The target is Gp63 from Bacillota: MNKIEIPFRLPSLNQYINECRKNRYAGANMKKNVEKDIGWYINLLPVYEKPIKLHFIWIEENKRRDLDNVCWAKKFILDSMVKAGKLKDDNRNFVKGFRDDFEYGKSSKVILEIEEIK

Starting nanobody, numbered sequentially along the chain: ELQLVESGGGLVQAGGSLTVSCAASGFIFSLSNMGWSRQAPGKERELVAGITSSGYTFYADTVKGRFTISRDNAKNTLYLQMNSLKPEDTAMYYCARQIWDESRKDKLYIYWGQGTQVTVSG

In silico complex, binder last:
Amino acid sequence: MNKIEIPFRLPSLNQYINECRKNRYAGANMKKNVEKDIGWYINLLPVYEKPIKLHFIWIEENKRRDLDNVCWAKKFILDSMVKAGKLKDDNRNFVKGFRDDFEYGKSSKVILEIEEIK
Amino acid sequence: ELQLVESGGGLVQAGGSLTVSCAASGFIFSLSNMGWSRQAPGKERELVAGITSSGYTFYADTVKGRFTISRDNAKNTLYLQMNSLKPEDTAMYYCARQIWDESRKDKLYIYWGQGTQVTVSG
Repeated sequence: MNKIEIPFRLPSLNQYINECRKNRYAGANMKKNVEKDIGWYINLLPVYEKPIKLHFIWIEENKRRDLDNVCWAKKFILDSMVKAGKLKDDNRNFVKGFRDDFEYGKSSKVILEIEEIK
Repeated sequence: ELQLVESGGGLVQAGGSLTVSCAASGFIFSLSNMGWSRQAPGKERELVAGITSSGYTFYADTVKGRFTISRDNAKNTLYLQMNSLKPEDTAMYYCARQIWDESRKDKLYIYWGQGTQVTVSG
């Protein structure tokens, strides 16, 4: 399966920064909890031995969040993939590119499509 | 010893209701994220519902509004209440615990139970 849906809203960059400013543990705790939540869906992916490209489709319920703050949440997804053993590392040897598209819908979610290169 | 024991599966008519349960032991249930998955013959396993240690719930679109996940931390038991059942809900239903284990290479993984069969005739 090279396509998954994460059926909930992920924290924006601004929300993450606000957590980091509360104390030295809050940001790390938020990140770990988000990675656990998305880990349910990340564990449905196969193990990628070859480099990949990723396509993120970010679905929002409204226009209140700026798009660059929304799509920053791919950091949680990539880190969860590494921690779940689906990707060896998220550096340029293993992640060759990504694309972000944005849509509006009844519920917040993100659709992830993955292409192995070569 | 980590154990997840599902029960409550069976045969039910379309439109009916059924509750499956999962008795958990060998870990601190109240601190664990739990869920239900299902697998029908010839299909990939899918996540049906999840519930975090803090009580946040989420559902697959195919069951939203019909299924309810809940937990009883005092009894170490996870529940899935299934209403308005359809023949396409026929599957083996698995209790799931999300594990974060720093000592493993793949530290974020899911432990599955043995499953309980739900069959919806219609």

Nothing was measured at the bench; all structures and outcomes here are computed predictions.

The first mutant carried E to D at position 102, in CDR3, where the glutamate only grazed the target's K32. It underperformed the starting design in silico and could not be placed on the target with confidence. Aspartate's shorter reach may have mattered, though so faint a contact hardly explains the result. The start remained the running best.

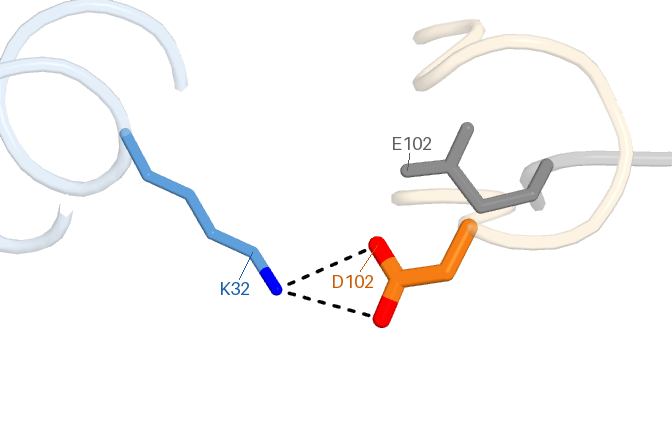
E to D at position 102 beside target K32, with the old side chain in gray, the new one in orange and the target in blue. Dashes in these pictures mark polar contacts in a single prediction; the text goes by what most predictions agree on, which may be fewer bonds.

Next came F to L at position 58, in CDR2, where the phenylalanine lay against the target's W40 and Y41. This mutant was far superior by the score and became the running best. Leucine kept both aromatic neighbours and also reached target L44. In CDR1, N33 now hydrogen-bonded to target D37 and rested on W40, while the M34 backbone hydrogen-bonded to that same tryptophan. Framework L47 lost contact with target Y41, and framework D61 no longer sat near the like charge of target E5. The smaller, more adaptable side chain probably let the whole nanobody settle more closely against the helix.

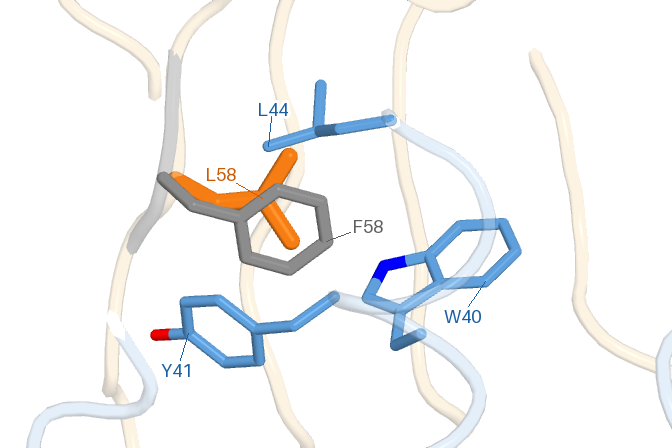
F to L at position 58 with target W40, Y41 and L44, the old binder superimposed on the new pose.

N to D at position 33 altered the CDR1 asparagine that bonded to target D37 and touched W40. The mutant fell far below the running best in silico, and no reliable binding geometry emerged. Aspartate lacks the amide's hydrogen-bond donor and would face another carboxylate, so an attraction was likely exchanged for repulsion.

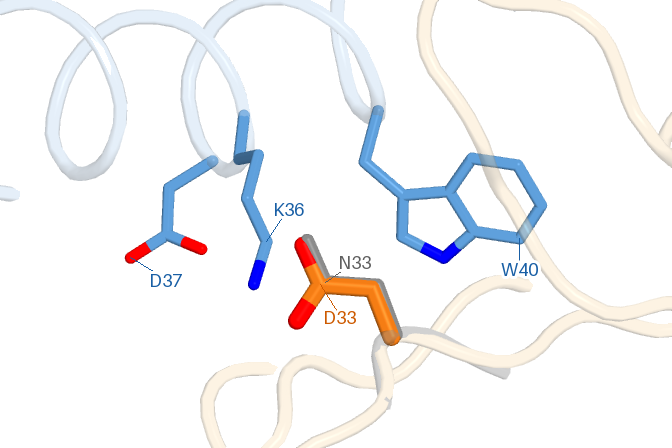
N to D at position 33 with target K36, D37 and W40, the mutant superimposed on the earlier design's pose.

In CDR3, I to F at position 110 replaced a side chain nestled against the target's W40 and N43. The result was far inferior by the score. Its placement was too uncertain to read new contacts from, but a rigid ring may have been too large for the space beside W40.

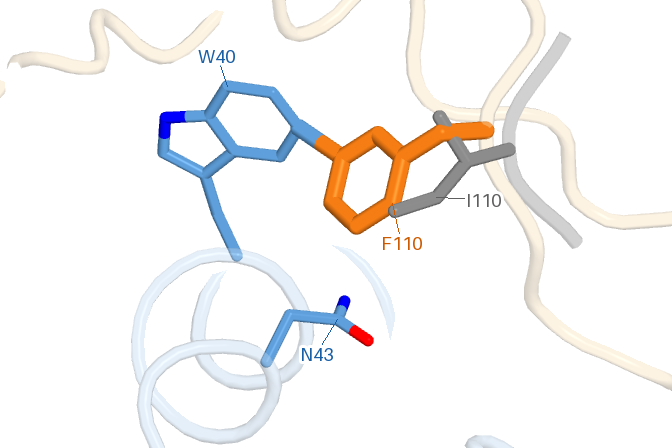
I to F at position 110, shown with target W40 and N43.

The CDR2 tyrosine that rested on the target's loop residues P7 and F8 was changed by Y to W at position 56. This mutant performed about level with the running best, and tyrosine stayed. Tryptophan met the same residues, suggesting that its extra surface found nothing useful to cover.

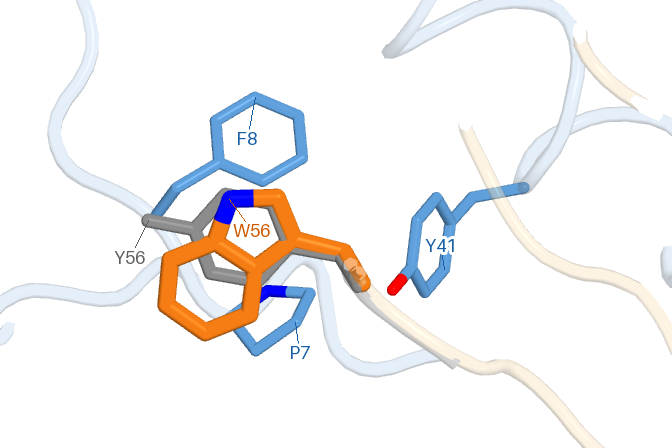
Y to W at position 56 alongside target P7, F8 and Y41.

With W to V at position 100, the residue replaced was a CDR3 tryptophan spread across the target's K32, E35, K36 and K83. The mutant outperformed the running best in silico and took its place. Valine touched only K36, but the binder's E102 and D106 both gained contact with target K32. Removing the bulky ring plausibly let these acidic loop residues approach a lysine-rich surface, even as position 100 itself covered less of it.

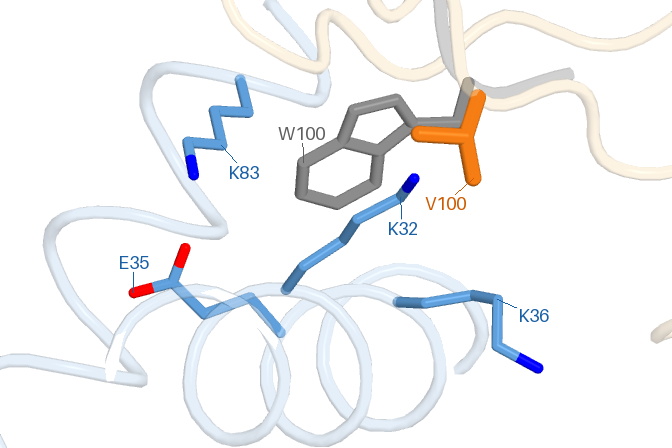
W to V at position 100 among target K32, E35, K36 and K83.

Back in CDR2, T to I at position 52 changed a threonine that just brushed the target's W40 and Y41. This was superior by the score and was carried forward with L58 and V100. Isoleucine fitted against target F8, D37, W40 and Y41. Trading a hydroxyl for more hydrocarbon probably filled a largely aromatic hollow that threonine had left partly empty.

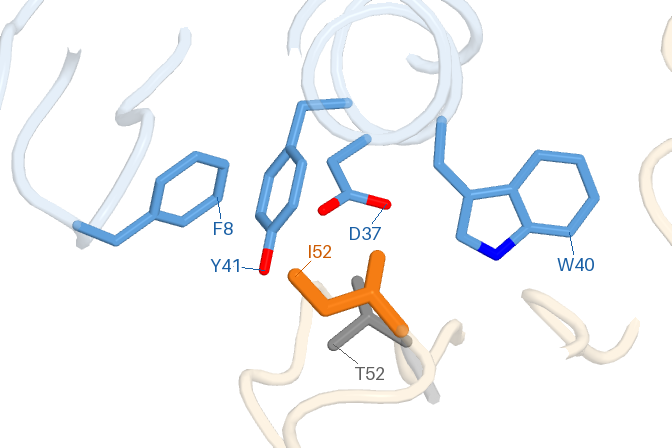
T to I at position 52 with target F8, D37, W40 and Y41.

V to Q at position 100 followed, replacing the valine that leaned on target K36. The score was essentially unchanged, so valine was retained. Glutamine contacted both K32 and K36 of the target and hydrogen-bonded to the K32 backbone. The cost of ordering a flexible polar side chain and stripping away its water may have cancelled that gain.

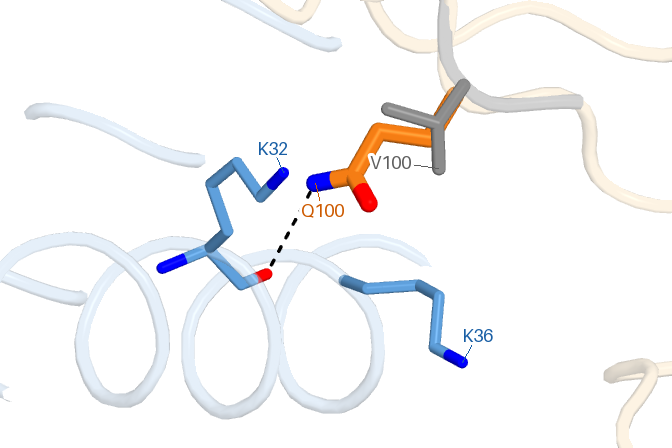
V to Q at position 100 next to target K32 and K36.

Another CDR3 mutation, D to E at position 106, lengthened an aspartate lying against the target's K32 and K83. In silico it roughly matched the running best and was not adopted. Glutamate kept both contacts and formed a salt bridge to K83, while the binder's E102 lost its close packing with K32. The gain and loss may simply have offset each other.

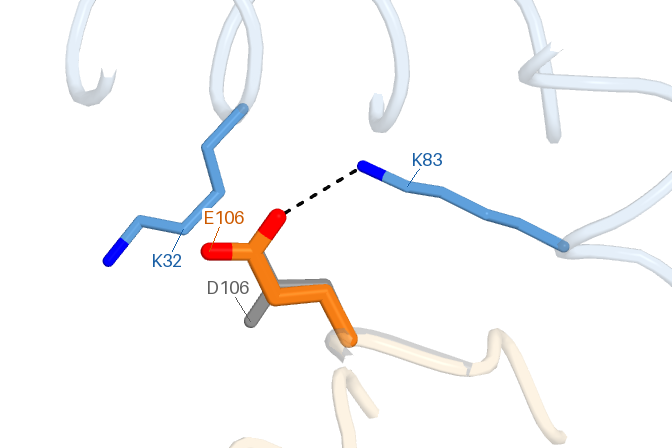
D to E at position 106, drawn with target K32 and K83.

L to M at position 108 involved a CDR3 leucine that touched the target's K36, K83 and A84 and shared a main-chain hydrogen bond with K83. The two designs were comparable by the score, and leucine stayed. Methionine preserved that bond and the K83 and A84 contacts while exchanging target K36 for E35; binder E102 again stopped packing against K32. A hydrophobic chain of similar size apparently served about as well.

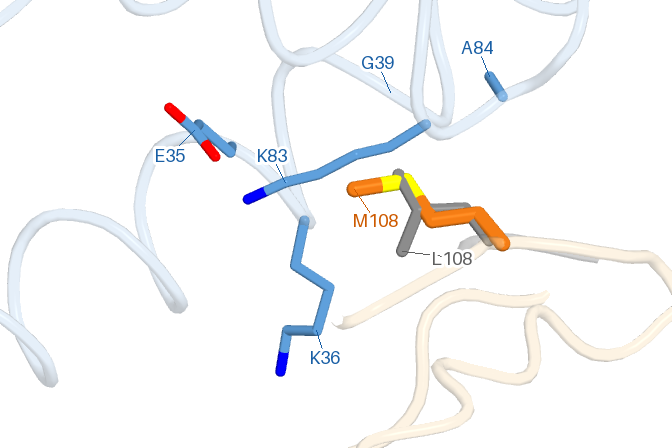
L to M at position 108 with target E35, K36, G39, K83 and A84.

Nearby, K to I at position 105 replaced a lysine in only glancing contact with target K83. This mutant underperformed by a wide margin in silico. Isoleucine made equally little contact, but the binder's D106 came away from target K32 and K83, and its L108 from target K36. The effect therefore looked indirect: a branched hydrophobic residue may have changed the loop's shape and displaced its neighbours.

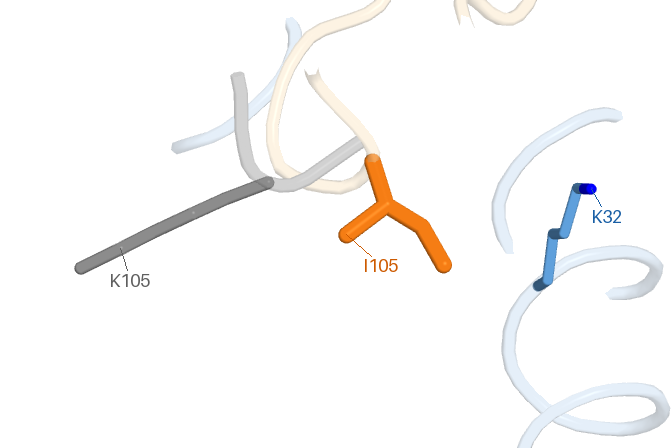
K to I at position 105, with target K32 in view.

G to M at position 50 added a side chain where a CDR2 glycine had scarcely reached target W40. By the score it was far inferior to the running best, and the complex could not be modelled with confidence. Glycine's value probably lay in leaving room for the target's tryptophan, which methionine would crowd.

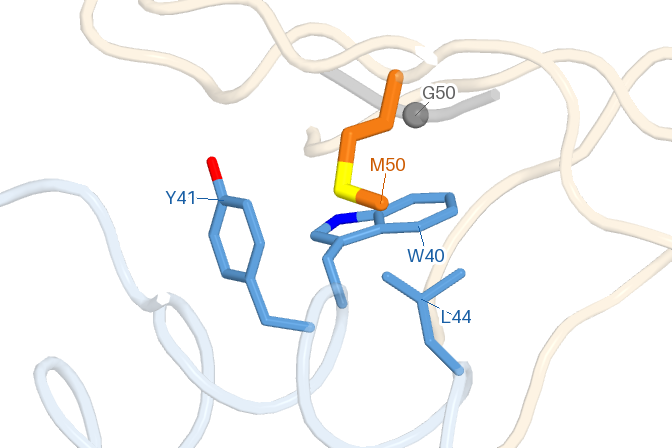
G to M at position 50 near target W40, Y41 and L44.

Y to H at position 56 returned to the tyrosine on the target's P7 and F8. The mutant ran about even in silico, leaving the running best unchanged. Histidine held the same contacts, as tryptophan had, so this site seemed to accept flat rings of quite different sizes.

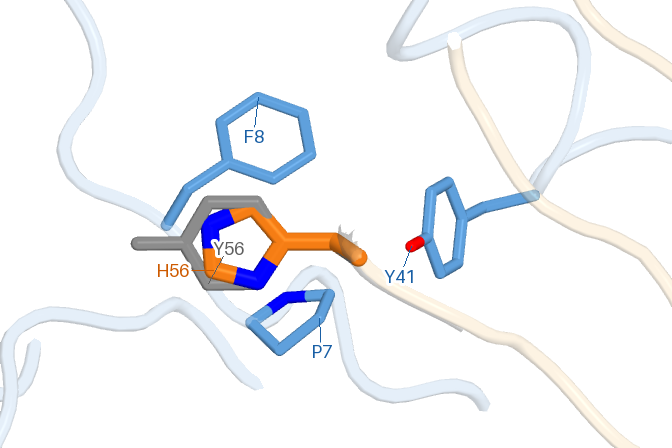
Y to H at position 56 beside target P7, F8 and Y41.

Then came L to F at position 108, again replacing the leucine against the target's K36, K83 and A84. It was neither clearly superior nor inferior by the score, and was not kept. Phenylalanine retained those contacts and the main-chain bond while extending to target E35, G39 and S80. The backbone of binder L31 gained a hydrogen bond to K36, but binder E102 lost both its packing and its salt bridge with target K32. Broader coverage here was perhaps paid for elsewhere in the loop.

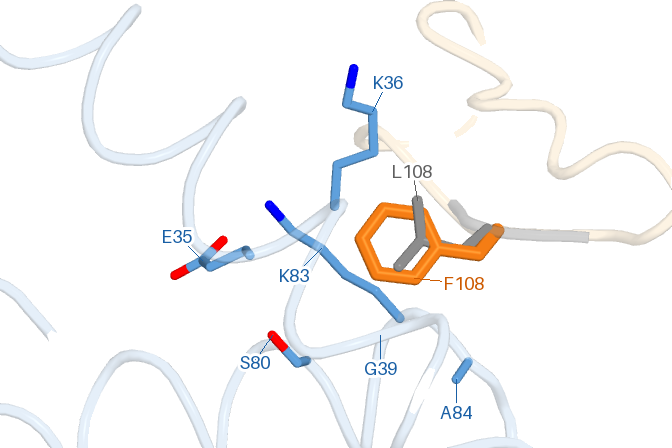
L to F at position 108 among target E35, K36, G39, S80, K83 and A84.

L to D at position 108 put a carboxylate in place of that same leucine beside target K36, K83 and A84. The mutant heavily underperformed the running best in silico. Aspartate kept only a faint contact with K83 and lost the main-chain bond, and binder D106 parted from target K32 and K83. A new bond from the binder's L31 backbone to target K36 did not compensate. Since leucine, methionine and phenylalanine were all tolerated, the site likely needed nonpolar bulk against the alanine and the lysines' hydrocarbon stems, despite the positive charges nearby.

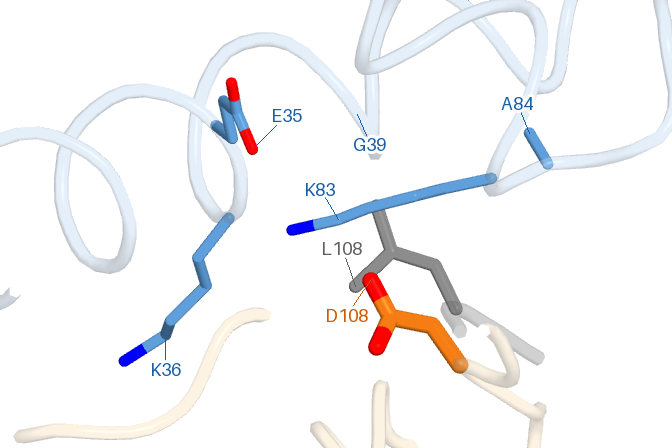
L to D at position 108, shown with target E35, K36, G39, K83 and A84.

I to K at position 52 replaced the isoleucine seated among the target's F8, D37, W40 and Y41. This proved far inferior by the score. Lysine made a salt bridge to D37, but the aromatic contacts vanished and the nanobody shifted. Binder N33 and M34 lost their hold on the helix, framework E44 and L47 met target M1 and Y41 respectively, and framework D61 again approached target E5. The ion pair apparently could not make up for the hydrophobic fit and the CDR1 hydrogen bonds.

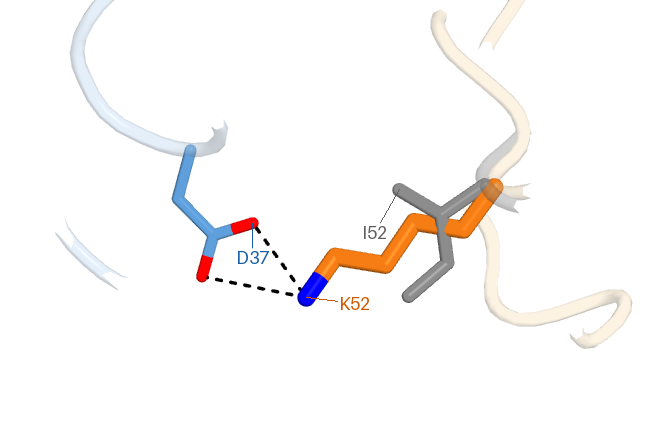
I to K at position 52 with target D37, the old binder superimposed on the new pose.

The best design overall combined F to L at position 58, W to V at position 100 and T to I at position 52. It far outperformed the start in silico and had a confidently predicted interface.

Its sequence was: ELQLVESGGGLVQAGGSLTVSCAASGFIFSLSNMGWSRQAPGKERELVAGIISSGYTLYADTVKGRFTISRDNAKNTLYLQMNSLKPEDTAMYYCARQIVDESRKDKLYIYWGQGTQVTVSG

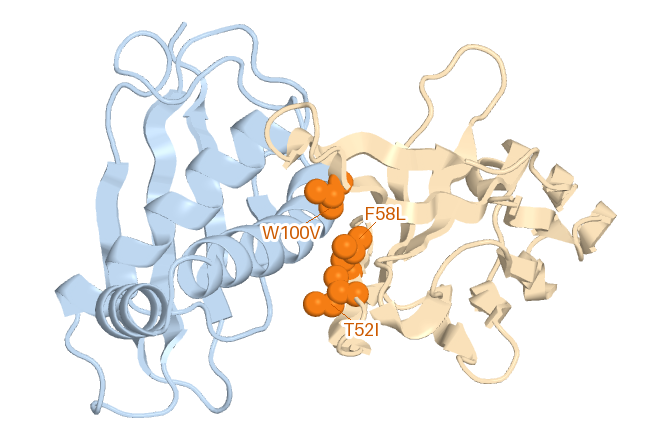
The whole final complex, with the target in pale blue, the binder in pale orange and the side chains that differ from the start as orange spheres.

The predictions favored a binder fitted closely around the target's W40 and Y41. That meant medium-sized aliphatic side chains at binder positions 52, 58 and 110, glycine at 50, and asparagine at 33 to bond with target D37. Binder A96 and Q98 also lay against W40, and the backbones of M34 and T57 supplied hydrogen bonds, though none of these was varied. Position 56 covered target P7 and F8 about equally well with each ring tried.

Along the target's K32, K36 and K83, the predictions favored valine or glutamine over tryptophan at binder position 100, glutamate at 102, lysine at 105, either acid at 106 and a hydrophobic residue at 108. They disfavored added bulk at 50, phenylalanine at 58 or 110, aspartate at 33, 102 or 108, lysine at 52 and isoleucine at 105. An extra hydrogen bond or salt bridge did not by itself improve predicted binding; the gains came with nonpolar side chains that appeared better sized for their surroundings.